# Refining a minibinder against a gamma-glutamylcyclotransferase family protein

The target was a gamma-glutamylcyclotransferase family protein from an unclassified Rhizorhapis.

Target sequence: MTDPDLLFVYGSLRRSSDHPMAATLASGADYVGTATTQGALYRIDWYPGLVRTDDPGSVVNGDLFHLHSPENLLPLLDDYEECTNRFPQPHEYRREVTMVRCNGMNLSAWAYYYNHPVTSDMTLIWHNV

The starting design was a 63-residue minibinder that met it with two helices.

Starting sequence: MTKEELTEEFKRQWDELIERHGEVKQEAQENGATSESREELREIKNEIAFLYVDYQEQLEELN

Backbone model:
Amino acid sequence: MTDPDLLFVYGSLRRSSDHPMAATLASGADYVGTATTQGALYRIDWYPGLVRTDDPGSVVNGDLFHLHSPENLLPLLDDYEECTNRFPQPHEYRREVTMVRCNGMNLSAWAYYYNHPVTSDMTLIWHNV
Amino acid sequence: MTKEELTEEFKRQWDELIERHGEVKQEAQENGATSESREELREIKNEIAFLYVDYQEQLEELN
């Protein structure tokens, strides 16, 4: 089994985002389509965080990208997501493989998961688009 | 400038911005985030994003 060359994004990297890093991703990847993954999405301050959950009906919407050169782009995205050794630990995000549903298929993709405990200050995002 | 030279300059600038970002982040974690530190972090992330876009455009121009 090899690491996936797909990336699932749900926040500032999404295609609809006006954040400049969405353009960064688009220049290094091909858009595959909208996708879902099993999990929960929380508002951490002003930005979202994906967490794993036991509820199989809990689903998060996002975009799926096929990375042209994952070995070149993922380290840069890891820096952007502050999960490299140049940032203090514990890191706020961690990159993990997850299963996504896209275009009627189940696919393996990278995703950035929130790496701290969810606290009462954080609110569940019910409908992300 | 060659593609190799352009890439090395990009990496140098990227590393400088990331180091600056990490320093601000560590200060905020040790001493508490402020409106000033939050704004600086946001500005640095924007600079990082624009640096990458500009780098990709320059690479394309060399082809």
């Amino acid at each position: 089994m090899t690491d996936p060359d797909l990336l699932f994004v749900y926040g500032s990297l999404r295609r609809s985002s006006d954040h400049p890093m969405a353009a960064t991703l688009a220049s290094g990847a091909d858009y595959v389509g909208t996708a879902t993954t099993q999990g929960a999405l929380y508002r951490i301050d002003w930005y979202p965080g994906l967490v794993r959950t036991d509820d199989p009906g809990s689903v998060v919407n996002g975009d799926l990208f096929h990375l042209h050169s994952p070995e070149n782009l993922l380290p840069l995205l890891d820096d952007y997501e502050e999960c490299t050794n140049r940032f203090p630990q514990p890191h706020e995000y961690r990159r993990e493989v997850t299963m996504v549903r896209c275009n009627g298929m189940n696919l393996s993709a990278w995703a950035y998961y929130y790496n701290h405990p969810v606290t009462s200050d954080m609110t569940l995002i019910w409908h992300n688009v | 400038m060659t593609k190799e030279e352009l890439t090395e300059e990009f990496k140098r600038q990227w590393d400088e911005l990331i180091e600056r970002h990490g320093e601000v982040k560590q200060e905020a974690q040790e001493n508490g985030a402020t409106s000033e530190s939050r704004e600086e972090l946001r500005e640095i992330k924007n600079e990082i994003a624009f640096l990458y876009v500009d780098y990709q455009e320059q690479l394309e121009e060399l082809n």

The target's site combined a largely nonpolar helical surface (Pro20, Met21, Ala23, Thr24, Leu76, Tyr80) with acidic Asp79 and loops bearing charged and ring-shaped side chains, including Asp45, Trp46, Glu82, Arg86, Phe87 and Pro88.

All structures and outcomes here were computed, not measured, and real binding may differ. Each trial mutated the best design so far, called the reference.

## Trial 1: Leu41Met

Leu41, in the binder's second helix, had no stable contact with the target. For Leu41Met, the predicted outcome was a gain of affinity, and the mutation was kept. Methionine made no stable contact either. Binder Lys25 newly touched target Phe87, but the contacts offered no clear explanation.

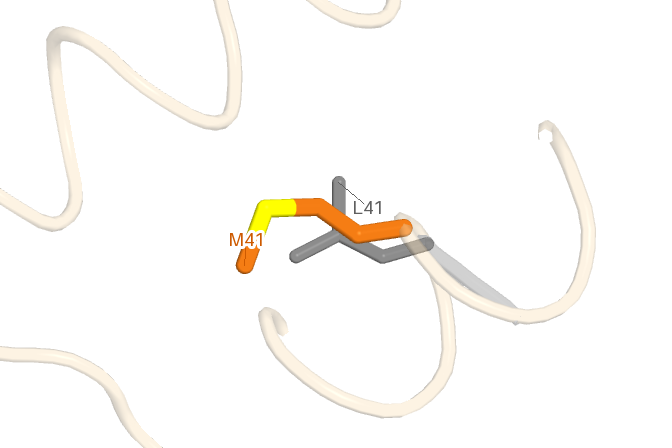
Leu41Met, with the old side chain gray and the new orange; target residues, blue in other close-ups, are too distant to appear. Here and below, any dashes link polar atoms that lie close in one sampled model; only those that persist from model to model count as bonds in the text.

## Trial 2: Trp14Gln

Trp14, in the binder's first helix, lay against target Leu76 and Asp79 and hydrogen-bonded to the latter. Trp14Gln behaved in prediction as a severely compromised binder and could not be placed reliably on the target. Glutamine can donate a hydrogen bond, but probably could not replace the broad indole ring.

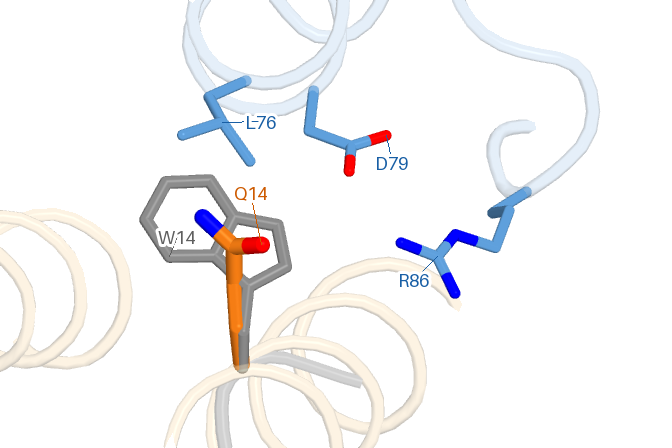
Trp14Gln overlaid on the reference pose, beside target Leu76, Asp79 and Arg86.

## Trial 3: Tyr52Thr

Second-helix Tyr52 rested on target Thr24 and Leu76. Following Tyr52Thr, the complex showed essentially unchanged predicted binding, so tyrosine stayed. Threonine only grazed target Pro20, Met21 and Thr24, suggesting that the ring's packing was dispensable.

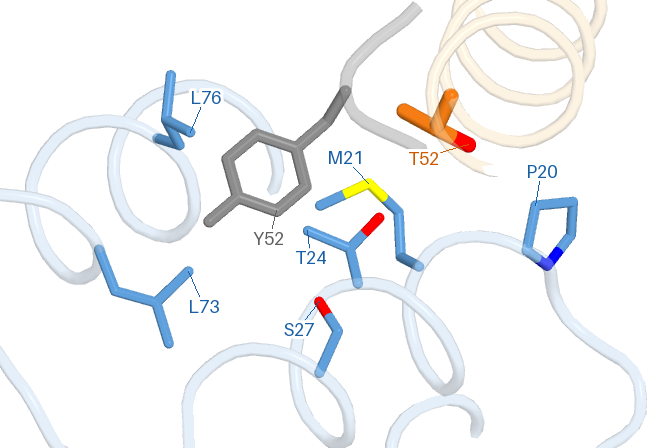
Tyr52Thr near target Pro20, Met21, Thr24 and Leu76.

## Trial 4: Phe50Val

Second-helix Phe50 leaned on target Pro20. Next to the reference, Phe50Val was predicted to bind about equally well and was not adopted. Valine lost that contact, which apparently contributed little.

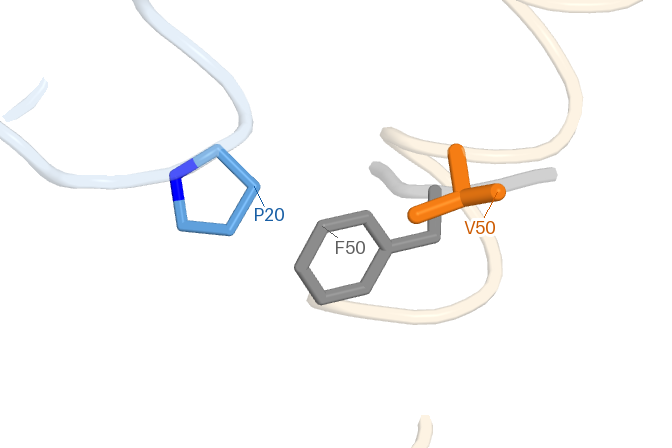
Phe50Val beside target Pro20.

## Trial 5: Ile18Lys and Tyr52Asp

First-helix Ile18 touched target Asp79, Arg86 and Phe87, while binder Tyr52 met target Thr24 and Leu76. For Ile18Lys with Tyr52Asp, the predicted outcome was a large loss of affinity, and no reliable complex emerged. Burying charges at packing positions may have been costly, though neither mutation could be blamed alone.

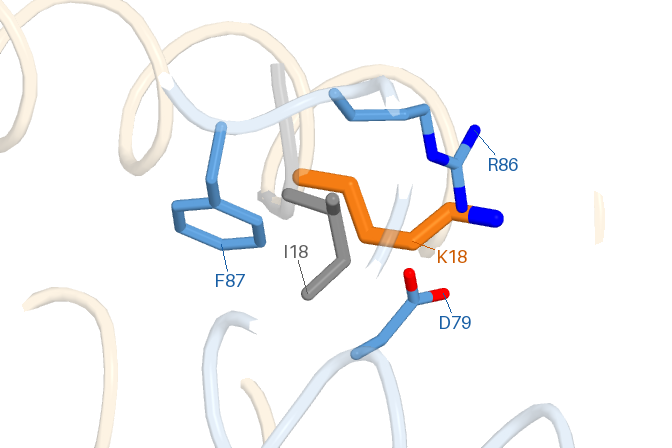
Ile18Lys overlaid on the reference pose, with target Asp79, Arg86 and Phe87.

## Trial 6: Lys25Arg

First-helix Lys25 formed salt bridges with target Glu82 and Glu92 and touched Phe87 and Pro88. Lys25Arg was modelled as a greatly improved binder and became the reference.

Arginine kept both bridges and packed against target Pro88 and Glu92. Elsewhere, binder Arg38 reached target Asp45, and binder Asn46 hydrogen-bonded to target His19. The broad guanidinium group may have fitted between the glutamates better than lysine's compact amine.

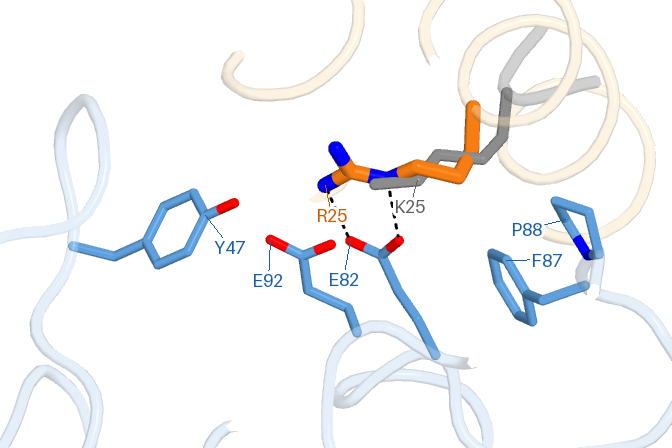
Lys25Arg among target Tyr47, Glu82, Pro88 and Glu92.

## Trial 7: Arg38Lys

Second-helix Arg38 lay against target Asp45 and Trp46, forming a salt bridge with the aspartate. Following Arg38Lys, computed binding was about the same, and arginine stayed. Lysine lost the tryptophan contact but kept the bridge, suggesting that charge mattered more.

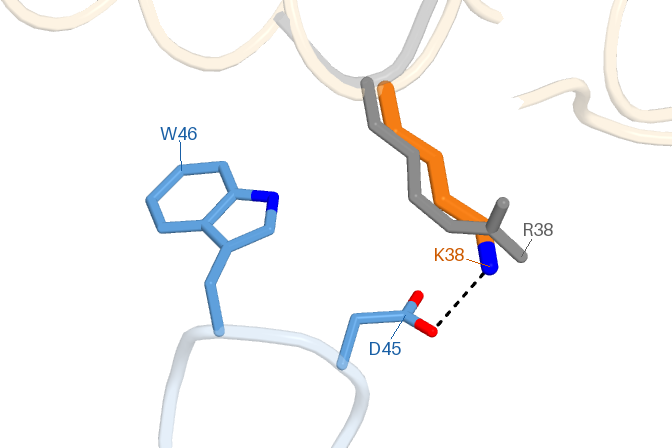
Arg38Lys beside target Asp45 and Trp46.

## Trial 8: Ala49Lys and Gln56Met

In the second helix, Ala49 nestled against target Pro20 and Met21, and Gln56 brushed target Ser27. Next to the reference, the Ala49Lys and Gln56Met variant was predicted to bind far worse.

Lysine contacted target Met21, Thr24 and Tyr80, and methionine settled on Ser27. However, the binder shifted, and its Ile18 and His21 lost loop contacts. Lysine may have been too long for alanine's space, although the mutations were not tested separately.

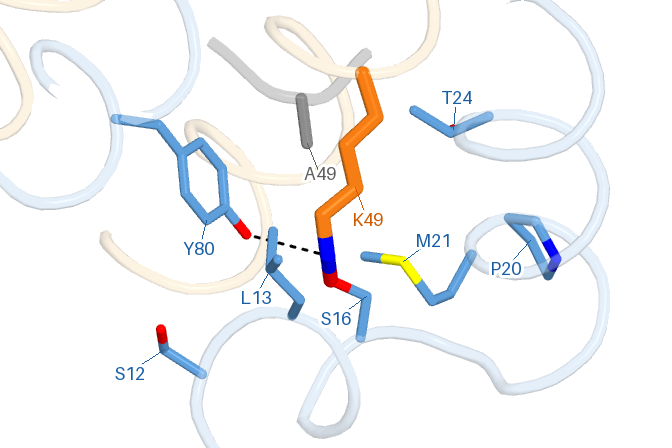
Ala49Lys near target Pro20, Met21, Thr24 and Tyr80.

## Trial 9: Ile48Trp

Second-helix Ile48 only skimmed target Tyr80. For Ile48Trp, the predicted outcome was a steep loss of affinity. Tryptophan reached target Asp79 and Phe87, and binder Arg25 gained a hydrogen bond to target Tyr47. These added contacts did not explain the loss; perhaps the ring crowded the interface.

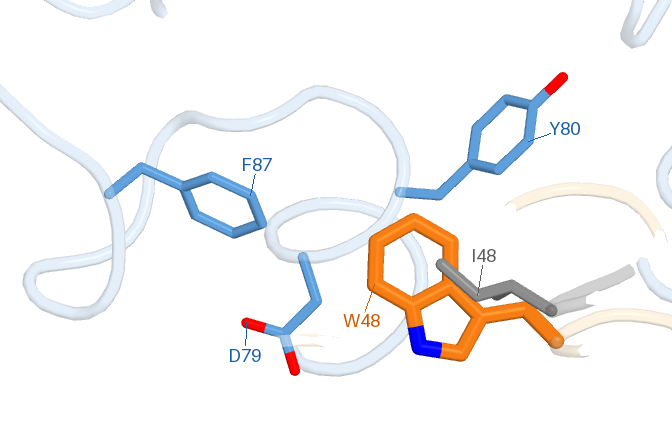
Ile48Trp with target Asp79, Tyr80 and Phe87.

## Trial 10: Gly22Ala

First-helix Gly22 made glancing contact with target Arg86, Phe87 and Pro88. Gly22Ala behaved in prediction much like the reference and was not retained. The added methyl group touched target Phe87, seemingly fitting without adding much.

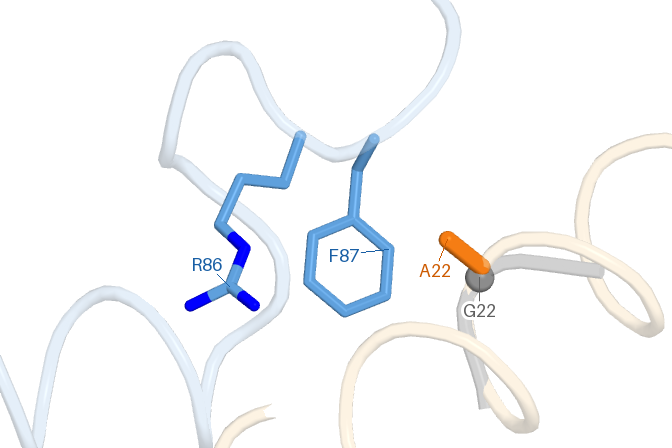
Gly22Ala beside target Arg86 and Phe87.

## Trial 11: Trp14Leu

Binder Trp14 combined packing on target Leu76 and Asp79 with a hydrogen bond to Asp79. Following Trp14Leu, the modelled complex showed severely impaired binding. Leucine held no lasting target contact. Together with the glutamine result, this suggested that neither polarity nor hydrophobicity sufficed without tryptophan's reach and shape.

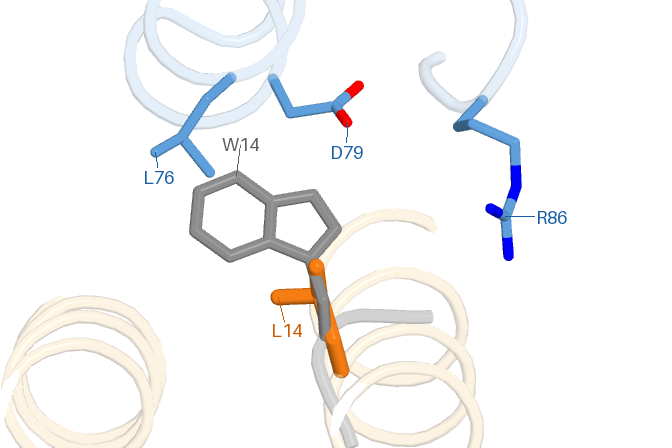
Trp14Leu near target Leu76, Asp79 and Arg86.

## Trial 12: Val53Leu

Second-helix Val53 scarcely reached target Pro20, Ala23 and Thr24. Next to the reference, Val53Leu was predicted to bind better, and it was carried forward.

Leucine packed against target Ala23 and Thr24, while binder Lys45, Asn46 and Ile48 gained packing on target Glu82, Pro20 and Tyr80, respectively. The extra carbon probably closed a gap and helped seat the helix.

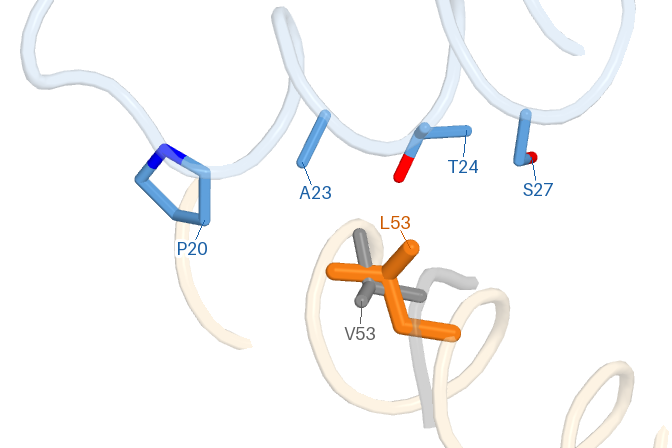
Val53Leu facing target Pro20, Ala23, Thr24 and Ser27.

## Trial 13: Gln29Tyr and Glu43Asp

First-helix Gln29 touched target Pro88 and hydrogen-bonded to the Pro90 backbone; second-helix Glu43 had no stable target contact. For Gln29Tyr with Glu43Asp, the predicted outcome was a gain of affinity, and both entered the reference.

Tyrosine kept glutamine's contacts, packed on target His116 and added hydrogen bonds to His116 and Glu92. Binder Arg25 traded its bridge to target Glu92 for a hydrogen bond to Tyr47, while binder Asp43 made no lasting contact. Closer engagement of the loops may explain the gain, but neither mutation was isolated.

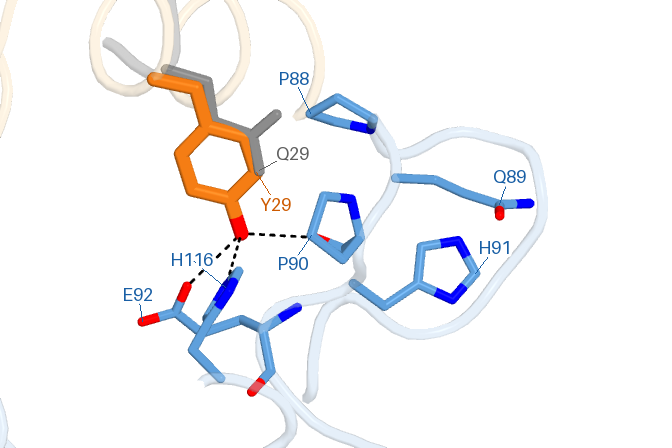
Gln29Tyr among target Pro88, Pro90, Glu92 and His116.

## Trial 14: Leu53Phe

Binder Leu53 sat on target Ala23 and Thr24. Leu53Phe was modelled as a compromised binder. Phenylalanine kept only the Ala23 contact, so its rigid ring probably matched this surface less well.

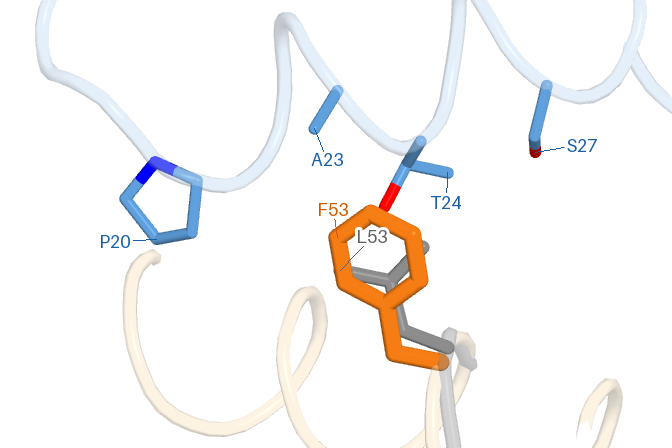
Leu53Phe near target Ala23 and Thr24.

## Trial 15: Ala49Ile

Binder Ala49 touched target Pro20 and Met21 and made a backbone hydrogen bond to Thr24. Following Ala49Ile, the complex showed sharply impaired predicted binding. Isoleucine added contact with target Tyr80, but binder Arg25 and Tyr29 exchanged some of their contacts for others. As with lysine, extra bulk here may have disturbed the fit farther away.

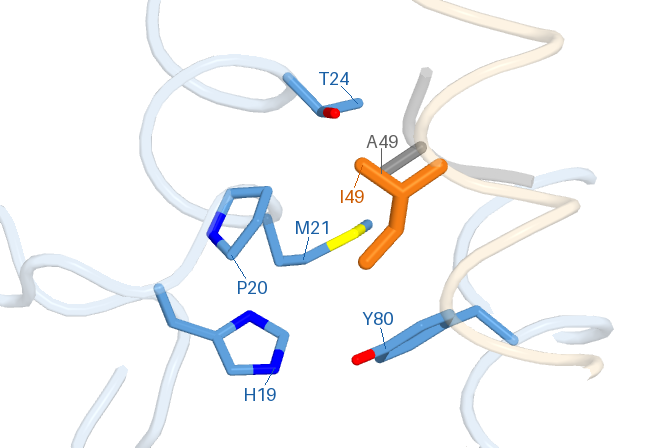
Ala49Ile with target Pro20, Met21, Thr24 and Tyr80.

## Trial 16: Arg38Trp

Binder Arg38 paired with target Asp45 and rested on Trp46. Next to the reference, Arg38Trp was expected to bind far worse. Tryptophan met target Tyr47 instead, and binder Met41 lost contact with target Trp46. Since lysine had been tolerated, losing the salt bridge was a likely cause.

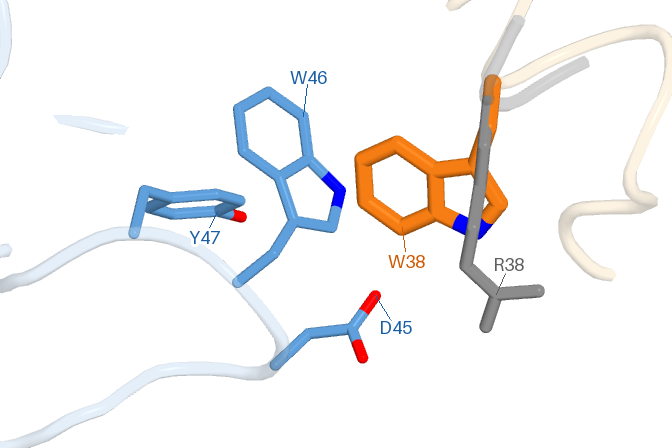
Arg38Trp beside target Asp45, Trp46 and Tyr47.

## Trial 17: Ile48Met and Leu53Ile

Binder Ile48 now packed against target Tyr80, and binder Leu53 against target Ala23 and Thr24. For Ile48Met with Leu53Ile, the predicted outcome was a loss of affinity. Methionine added contact with target Asp79, but isoleucine only grazed Pro20 and Thr24. Like valine, it branches near the backbone and may have lacked reach, though either mutation could have been responsible.

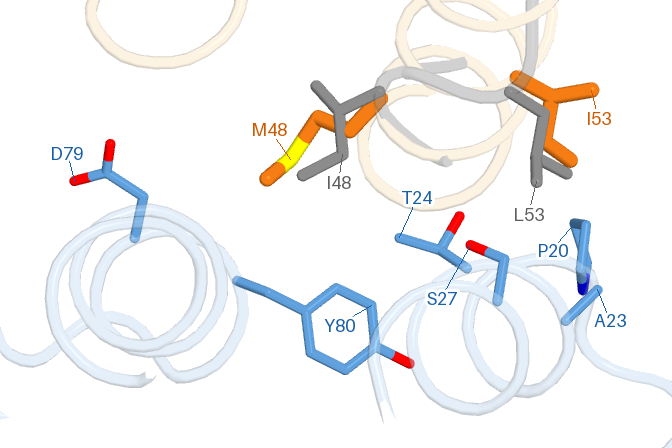
Leu53Ile and Ile48Met with target Ala23, Thr24, Asp79 and Tyr80.

## Trial 18: Lys45Asp

Second-helix Lys45 formed a salt bridge with target Glu82, lay along Tyr80 and hydrogen-bonded to its backbone. Lys45Asp behaved in prediction as a much weaker binder. Aspartate hydrogen-bonded to target His19 and Tyr80, but the bridge vanished, and binder His21 and Arg25 lost loop packing. Reversing the charge near target Glu82 probably turned attraction into repulsion.

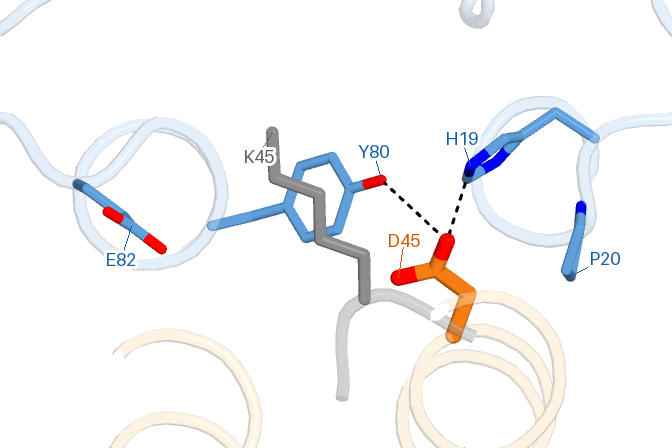
Lys45Asp among target His19, Pro20, Tyr80 and Glu82.

## The resulting design

The best design came from trial 13 and carried Lys25Arg, Gln29Tyr, Leu41Met, Glu43Asp and Val53Leu. It was predicted to bind far better than the start, with a confidently modelled interface.

Final sequence: MTKEELTEEFKRQWDELIERHGEVRQEAYENGATSESREEMRDIKNEIAFLYLDYQEQLEELN

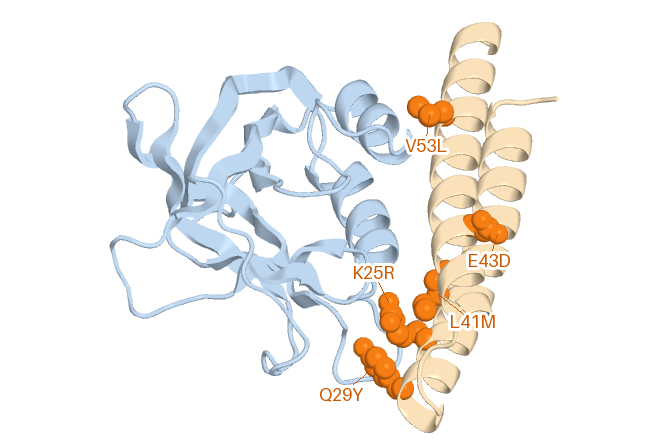
The final complex, with the target pale blue, the binder pale orange and the mutated side chains as orange spheres.

## What this target wants from a binder

On the binder's first helix, the predictions favored tryptophan at 14 against target Leu76 and Asp79, and arginine at 25 near target Glu82 and Glu92. Isoleucine at 18 and tyrosine at 29 also appeared suitable, though that evidence came from paired mutations.

On the second helix, they favored positive charges at 38 and 45, facing target Asp45 and Glu82. They also preferred a small alanine at 49, leucine's reach at 53 and, for unclear reasons, methionine at 41. The rings at 50 and 52 each seemed replaceable.

The predictions argued against shrinking binder Trp14, removing those positive charges, enlarging position 49 or putting tryptophan at 48. Added contacts alone were no guarantee of better predicted binding: the favored side chains matched the local charge and fitted the available space.